Side-chain edits in a minibinder against a heme-binding protein

The surface covered by the binder was a largely hydrophobic patch on a heme-binding protein from Alphaproteobacteria. It was built from helices and neighbouring loops, with phenylalanine, methionine, leucine and valine side chains lying alongside a few polar and charged ones.

Target sequence: MKMRRDIDFRAAHVCVEAAVSHGLRIGAPLAAAVVDGSARLTAFLRSGSAFVRSTEIAVNKAETAAGFRMETGALYGMVKDNAAVLEGLRSLPGAALFGGGVPIMFADEVIGAIGVSGGSEDQDIECARAGIAAIEALLAGESQAFGNERGLADD

Starting binder, 81 residues: SFEYLEYMSNEELNAYLRKLRRIERRLQRPRRRLARQIKASGGGGEADRLKSQLFNVMLLLIKVYMVIWQIKSILERRAAQ

Folding the sequences together gives this model.
Amino acid sequence: MKMRRDIDFRAAHVCVEAAVSHGLRIGAPLAAAVVDGSARLTAFLRSGSAFVRSTEIAVNKAETAAGFRMETGALYGMVKDNAAVLEGLRSLPGAALFGGGVPIMFADEVIGAIGVSGGSEDQDIECARAGIAAIEALLAGESQAFGNERGLADD
Amino acid sequence: SFEYLEYMSNEELNAYLRKLRRIERRLQRPRRRLARQIKASGGGGEADRLKSQLFNVMLLLIKVYMVIWQIKSILERRAAQ
């Protein structure tokens, strides 16, 4: 039986906080959501002045990045010239086909994803990456308090 | 279209989901192998051929993930009713 790793809630909390804080520093009030490897919402943060629909969009981006195991902008880039696949993707409830959803990786596995919404596409991507950068040391195992896994993913 | 999935029972959908997970795992092996081969190739025409093969594997993975997404959406909707 294969064990699977998921991001724990403490790392997810740090991730959304760093993403939103970075957004404020660059002038982009935004919402950030982190889902785990099964796309379950694990952490969420929104600045008070973020755009009304930023919450739903941030969650959609996170879910899409986790479900497809790739950045949401890259997903669009791979399928944009395949009309049948693009049509199929557009029919999926809640799938986001624009940048700002980024997988969170550990040991070559997707353990979750962050979605950011409220700035420009480039700003959303930048803030998502700032969130991931803030937890890299935690993911590397410096803290054993990472809830390790939901199924004994490490031995 | 994903309409055919709506005619399947929850038992049939869960069985199909298990099959799709097995297909996904089998596709991950050539994906990882091709990525390693591209890194080792040093560029040129062989790298381009390997990148084309990797792109095709990734497109198959995307199609698998699309069906998984829709199955989970249907099961969630039915559970909420």

The binder met this patch mainly through its third helix. Its Phe55 and Met58 rested on target Met78, while Ile62, Tyr65, Met66 and Trp69 gathered around target Phe68. From outside that helix, binder Phe2 reached target Gly88 and Leu92, and binder Glu24 formed a salt bridge with target Arg69.

All structures and effects on binding were computed, and none was measured. Each variant was compared with the parent sequence, meaning the best design up to that point, and its edits were carried forward only if the predicted effect was positive.

The first variant, p.Leu59Met, had a positive predicted effect. Leucine at this position on the third helix had only grazed target Met78, Val79 and Asn82, whereas methionine settled against target Val79 and Val85. Its longer, flexible side chain probably reached nonpolar surface that the branched leucine could not cover well. Met59 became part of the parent sequence.

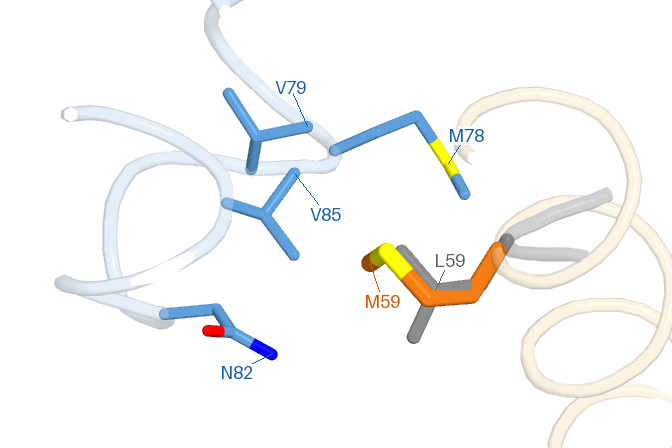
The p.Leu59Met edit, with the old side chain in gray, the new one in orange, and target Met78, Val79, Asn82 and Val85 in blue. Here and below, any dashes link polar atoms that lie close in one sampled model; the text goes by what most predictions agree on, which may be fewer bonds.

For p.Phe2Tyr/p.Ile62Met, the predicted effect was strongly negative. In the binder's N-terminal loop, tyrosine gave up the packing on target Gly88 and Leu92 and merely brushed Ser91. Binder Ile62 had sat among target Phe68, Met70, Leu75, Met78 and Val79; methionine exchanged Met70 for Leu89, and binder Met59 lost target Val79. The branched isoleucine may have fitted this hydrophobic cluster better, but the variant did not separate the two edits.

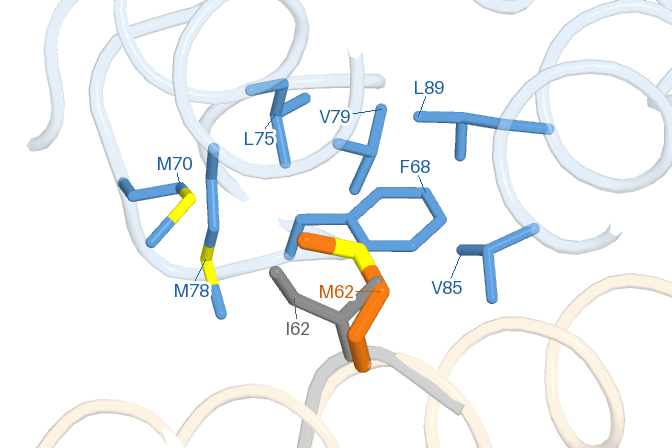
The p.Ile62Met edit among target Phe68, Met70, Leu75, Met78, Val79 and Leu89.

With p.Met59Pro, the prediction was negative. The packing on target Val79 and Val85 disappeared, and proline made no lasting contact in its place. Proline is short and also lacks the backbone NH that a helix uses for hydrogen bonding, so both lost reach and helix strain could have contributed.

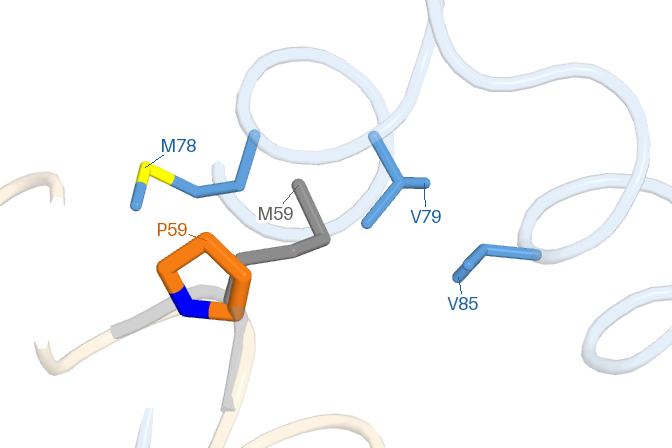
The p.Met59Pro edit beside target Met78, Val79 and Val85.

The edit p.Trp69Leu was predicted to be neutral. The binder's tryptophan had spread across target Glu63, Thr64, Phe68 and the loop from Leu92 to Ala95, with a hydrogen bond to the backbone of Pro93. Leucine covered only target Gly67, Phe68 and Leu92. Binder Phe2 and Met66 also lost target Leu92, but binder Gln70 picked it up and hydrogen-bonded to target Ser91, while binder Lys63 gained target Val85. These gains may have offset the smaller footprint. The parent sequence kept Trp69.

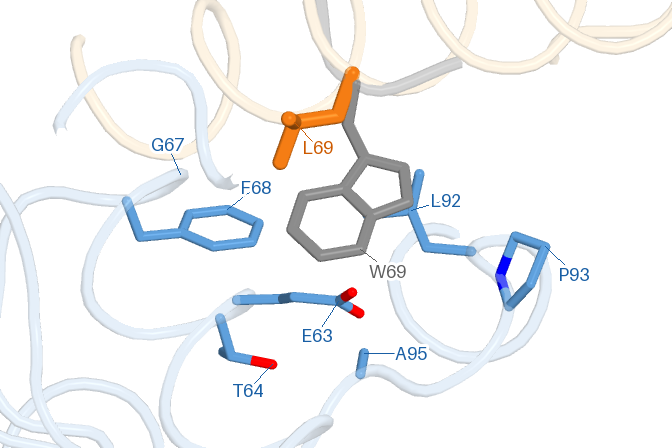
The p.Trp69Leu edit with target Glu63, Thr64, Gly67, Phe68, Leu92, Pro93 and Ala95.

One helical turn earlier, p.Tyr65Leu gave a large negative predicted effect. Tyrosine had lain against both Phe68 and Arg69 of the target. Leucine held only Phe68, and a new contact between binder Met58 and target Met70 did not make up the difference. A flat aromatic ring suits both a phenyl group and an arginine side chain, which suggested that hydrophobicity alone was insufficient here.

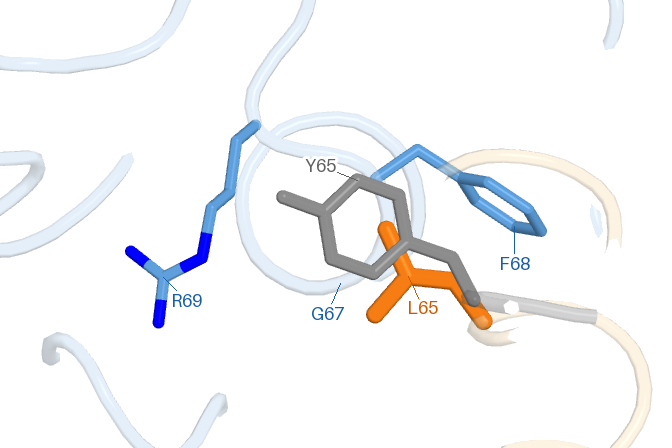
The p.Tyr65Leu edit next to target Gly67, Phe68 and Arg69.

Back in the N-terminal loop, p.Phe2Gln left the prediction essentially unchanged and was not kept. Glutamine made no stable contact where phenylalanine had touched target Gly88 and Leu92, although binder Gln70 now leaned on Leu92. The loop's contact therefore seemed dispensable, at least in this setting.

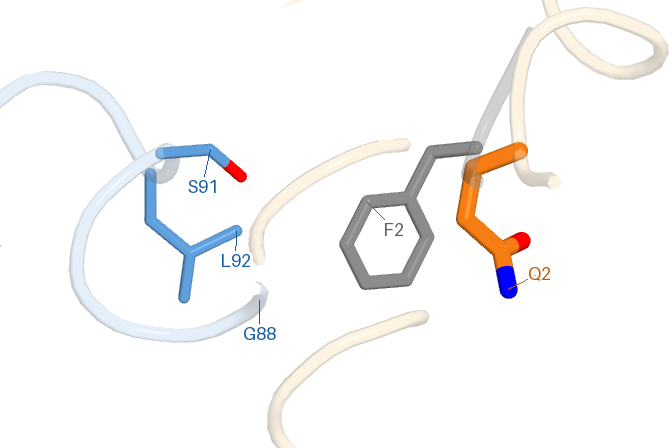
The p.Phe2Gln edit near target Gly88, Ser91 and Leu92.

The pair p.Ser41Val/p.Leu60Ala had a positive predicted effect. Neither position 41, on the binder's second helix, nor position 60, on its third, made a persistent target contact before or after, so the contacts did not explain the result. An influence on the binder's own fold was possible, but neither edit could be credited alone. Both entered the parent sequence.

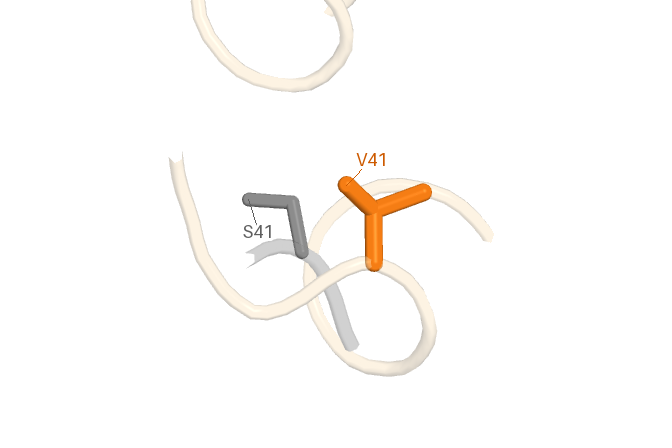
The p.Ser41Val edit, with no target residue close enough to be drawn.

For p.Phe55Val/p.Lys63Arg, the computed outcome was neutral. Valine only skimmed target Met78, on which phenylalanine had rested, while binder Met59 gained packing there and perhaps compensated. Like the lysine before it, binder Arg63 made only glancing contact with target Val85, now also with Asn82. Neither edit was carried forward.

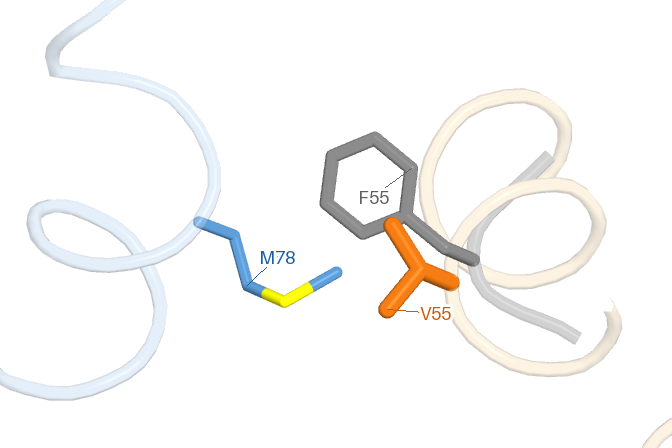
The p.Phe55Val edit opposite target Met78.

The predicted effect of p.Tyr65Lys was strongly negative. The binder could no longer be placed reliably on the target, so there were no new contacts to read. Lysine removed the ring that had covered target Phe68 and Arg69 and would have brought a positive charge near that arginine, either of which could have been costly.

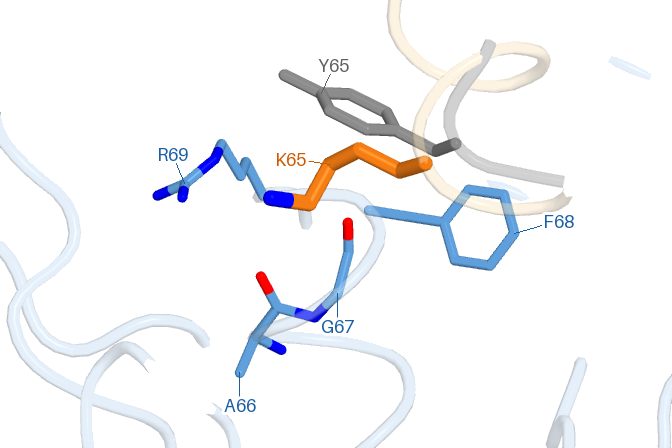
The p.Tyr65Lys edit laid onto the parent's pose, with target Ala66, Gly67, Phe68 and Arg69.

Next came p.Trp69Val, with a large negative predicted effect. The binder shifted on the target, and valine, having lost all of the tryptophan's contacts, only brushed target Met78. Binder Met59 came away from target Val79 and Val85, and binder Met66 from target Leu92. Valine is shorter than the tolerated leucine and less at home in a helix, so it probably could not hold this end of the interface in place.

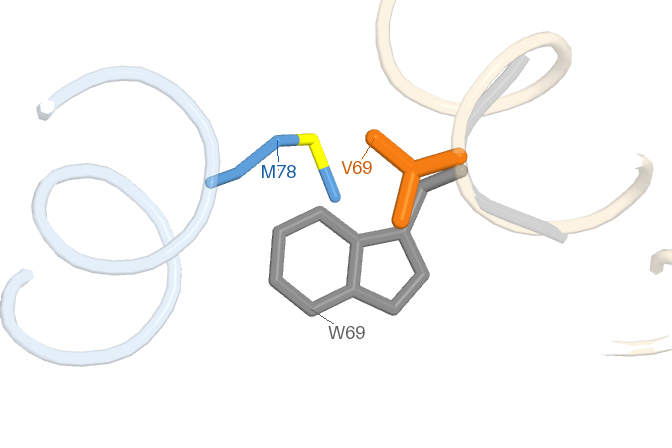
The p.Trp69Val edit near target Met78, with the old binder laid onto the new pose.

In the middle of the binding helix, p.Met66Val came out strongly negative in the prediction. Methionine had stretched across target Phe68, Val85, Gly88, Leu89 and Leu92, of which valine retained only Phe68 and Leu89. Binder Phe2 also lost target Leu92, and new packing by binder Lys63 on target Val85 and binder Gln70 on target Leu92 did not rescue the variant. Spanning this stretch appeared to need a long nonpolar side chain.

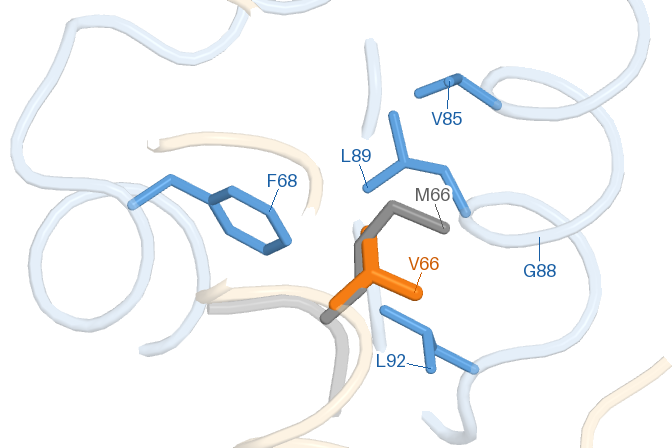
The p.Met66Val edit among target Phe68, Val85, Gly88, Leu89 and Leu92.

The variant p.Trp69Asn had a strongly negative predicted effect and yielded no trustworthy arrangement of the complex. Asparagine can donate a hydrogen bond, as tryptophan had to target Pro93, but offers little nonpolar surface to target Phe68 and Leu92. Together with the leucine result, this suggested that hydrophobic bulk mattered more than the hydrogen bond.

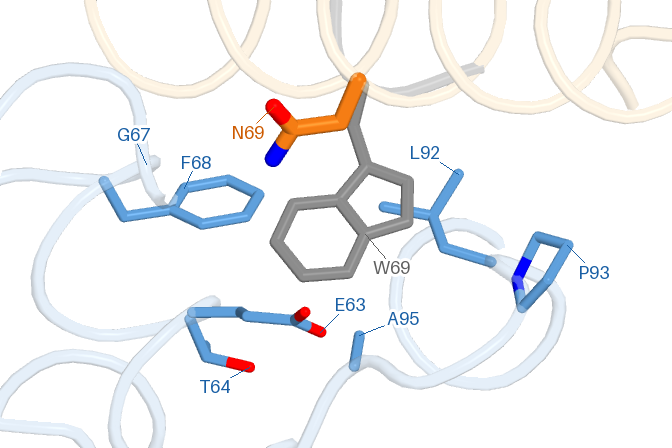
The p.Trp69Asn edit laid onto the parent's pose, with target Glu63, Thr64, Phe68, Leu92 and Pro93.

When p.Tyr65Arg/p.Trp69Tyr was tried, the predicted effect was again large and negative. No dependable pose emerged, and both aromatic contacts with target Phe68 had been altered at once. An arginine at binder position 65 might have been repelled by target Arg69, and tyrosine might have covered less of the target loop than tryptophan, but their shares could not be told apart.

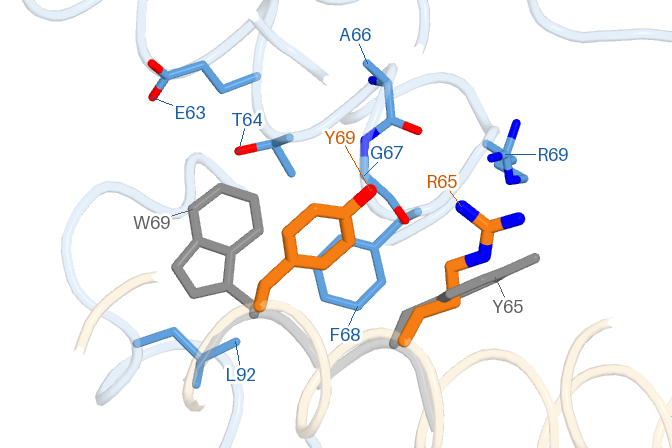
The p.Tyr65Arg/p.Trp69Tyr edits laid onto the parent's pose, with target Glu63, Thr64, Phe68, Arg69 and Leu92.

With p.Met59Ser, the computed effect was negative. Serine touched target Met78 only lightly and did not replace methionine's packing on target Val79 and Val85. That serine and proline both fell short pointed to the missing hydrophobic reach as a shared cause.

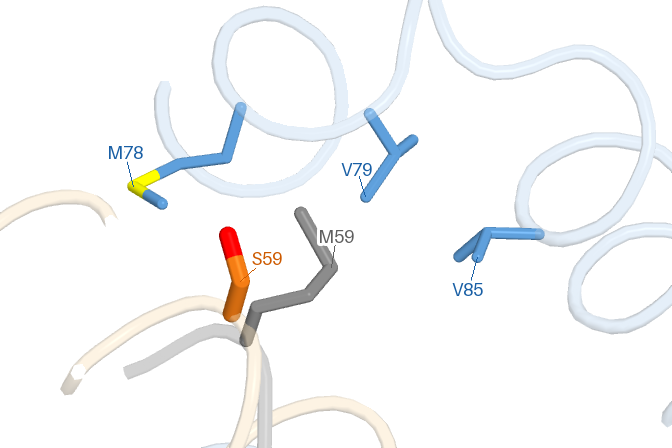
The p.Met59Ser edit beside target Met78, Val79 and Val85.

The combination p.Ile62Met/p.Gln70Ser drew a strongly negative prediction. Binder Met62 kept target Phe68, Leu75, Met78 and Val79 but again lost Met70. At binder position 70, faint contact with target Leu92 and Pro93 dwindled to Leu92 alone. Since both variants carrying Met62 fared badly, it was the likelier cause, though it was never tested by itself.

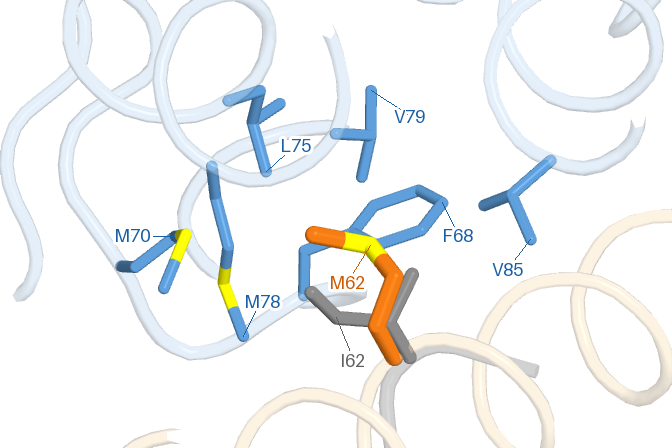
The p.Ile62Met edit with target Phe68, Met70, Leu75, Met78, Val79 and Val85.

For p.Phe2Gly/p.Phe55Trp, the predicted effect was strongly negative. Glycine lost target Gly88 and Leu92, while tryptophan rested on target Met78 as phenylalanine had. Binder Gln70 gained target Leu92, but binder Met59 lost target Val79 and binder Met66 lost target Val85. The bulkier ring may have disturbed the seating of the helix, or glycine may have loosened the loop; neither edit was isolated.

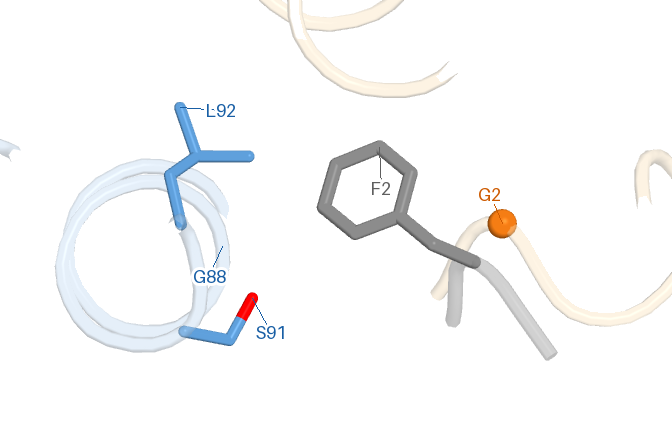
The p.Phe2Gly edit near target Gly88, Ser91 and Leu92.

The edit p.Gln70Ala produced a positive predicted effect. Glutamine had only grazed target Leu92 and Pro93, and alanine just grazed Leu92, but binder Ser73 now packed against target Pro93. A small side chain that strongly favors a helix may have let this end sit more snugly against the target loop. Ala70 joined the parent sequence.

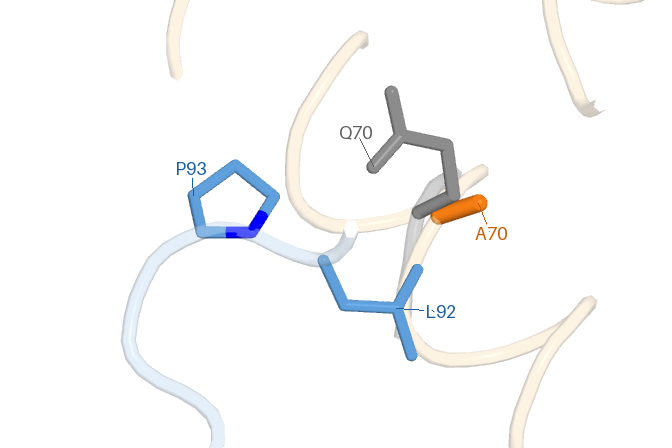
The p.Gln70Ala edit facing target Leu92 and Pro93.

A turn further along, p.Ser73Phe made no appreciable difference to the prediction. Phenylalanine lay on target Pro93 just as serine had, and the larger side chain found no additional partner. Ser73 stayed.

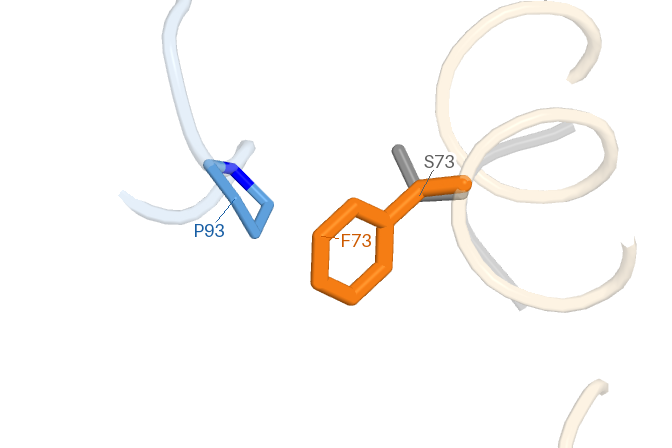
The p.Ser73Phe edit against target Pro93.

The predicted effect of p.Tyr65Phe was neutral. Phenylalanine preserved the packing on target Phe68 and Arg69, although binder Arg21 now lay close to the like charge of that arginine. Set beside the leucine and lysine variants, this suggested that the ring mattered and the hydroxyl added little. The parent sequence kept Tyr65.

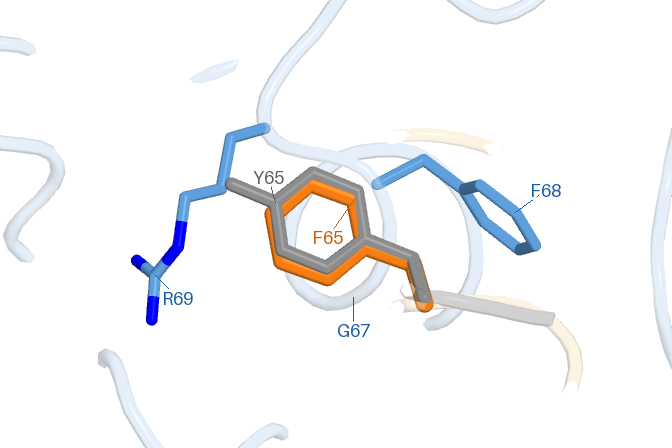
The p.Tyr65Phe edit next to target Gly67, Phe68 and Arg69.

The best design overall carried p.Ser41Val/p.Leu59Met/p.Leu60Ala/p.Gln70Ala. Relative to the start, the combined predicted effect was large and positive, and the interface was modelled with confidence.

Final binder sequence: SFEYLEYMSNEELNAYLRKLRRIERRLQRPRRRLARQIKAVGGGGEADRLKSQLFNVMMALIKVYMVIWAIKSILERRAAQ

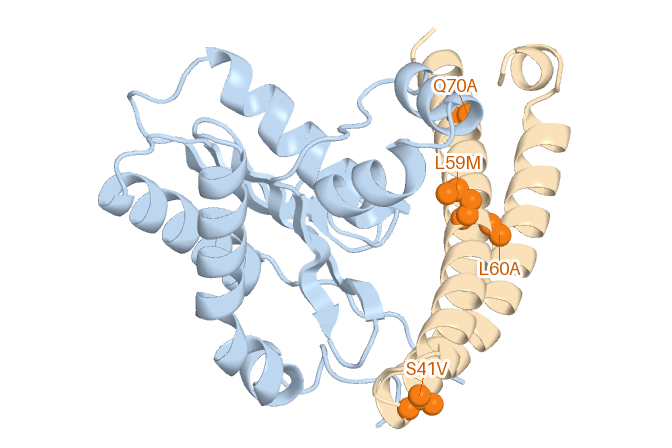
The whole final complex, with the target in pale blue, the binder in pale orange and the side chains that differ from the start as orange spheres.

Taken together, the predictions favored a helix presenting a continuous hydrophobic face to the patch around target Phe68, carried by binder positions 59, 62, 65, 66 and 69. They favored methionine at 59 to reach target Val79 and Val85, isoleucine at 62 in the cluster that included target Met70, an aromatic ring at 65 against target Phe68 and Arg69, and methionine at 66 to span from target Phe68 to Leu92. Position 69 called for a sizeable hydrophobic residue, with tryptophan covering the most and leucine tolerated. Alanine was preferred to glutamine at 70, and Val41 with Ala60 helped as a pair without steady target contact.

The binder's margins were more forgiving, accepting Gln2, Phe73, and Val55 together with Arg63. The changes the predictions argued against were proline or serine at 59, leucine or lysine at 65, valine at 66, and valine or asparagine at 69. Methionine at 62, Arg65 with Tyr69, and Gly2 with Trp55 also looked best avoided, though that evidence came only from combined edits.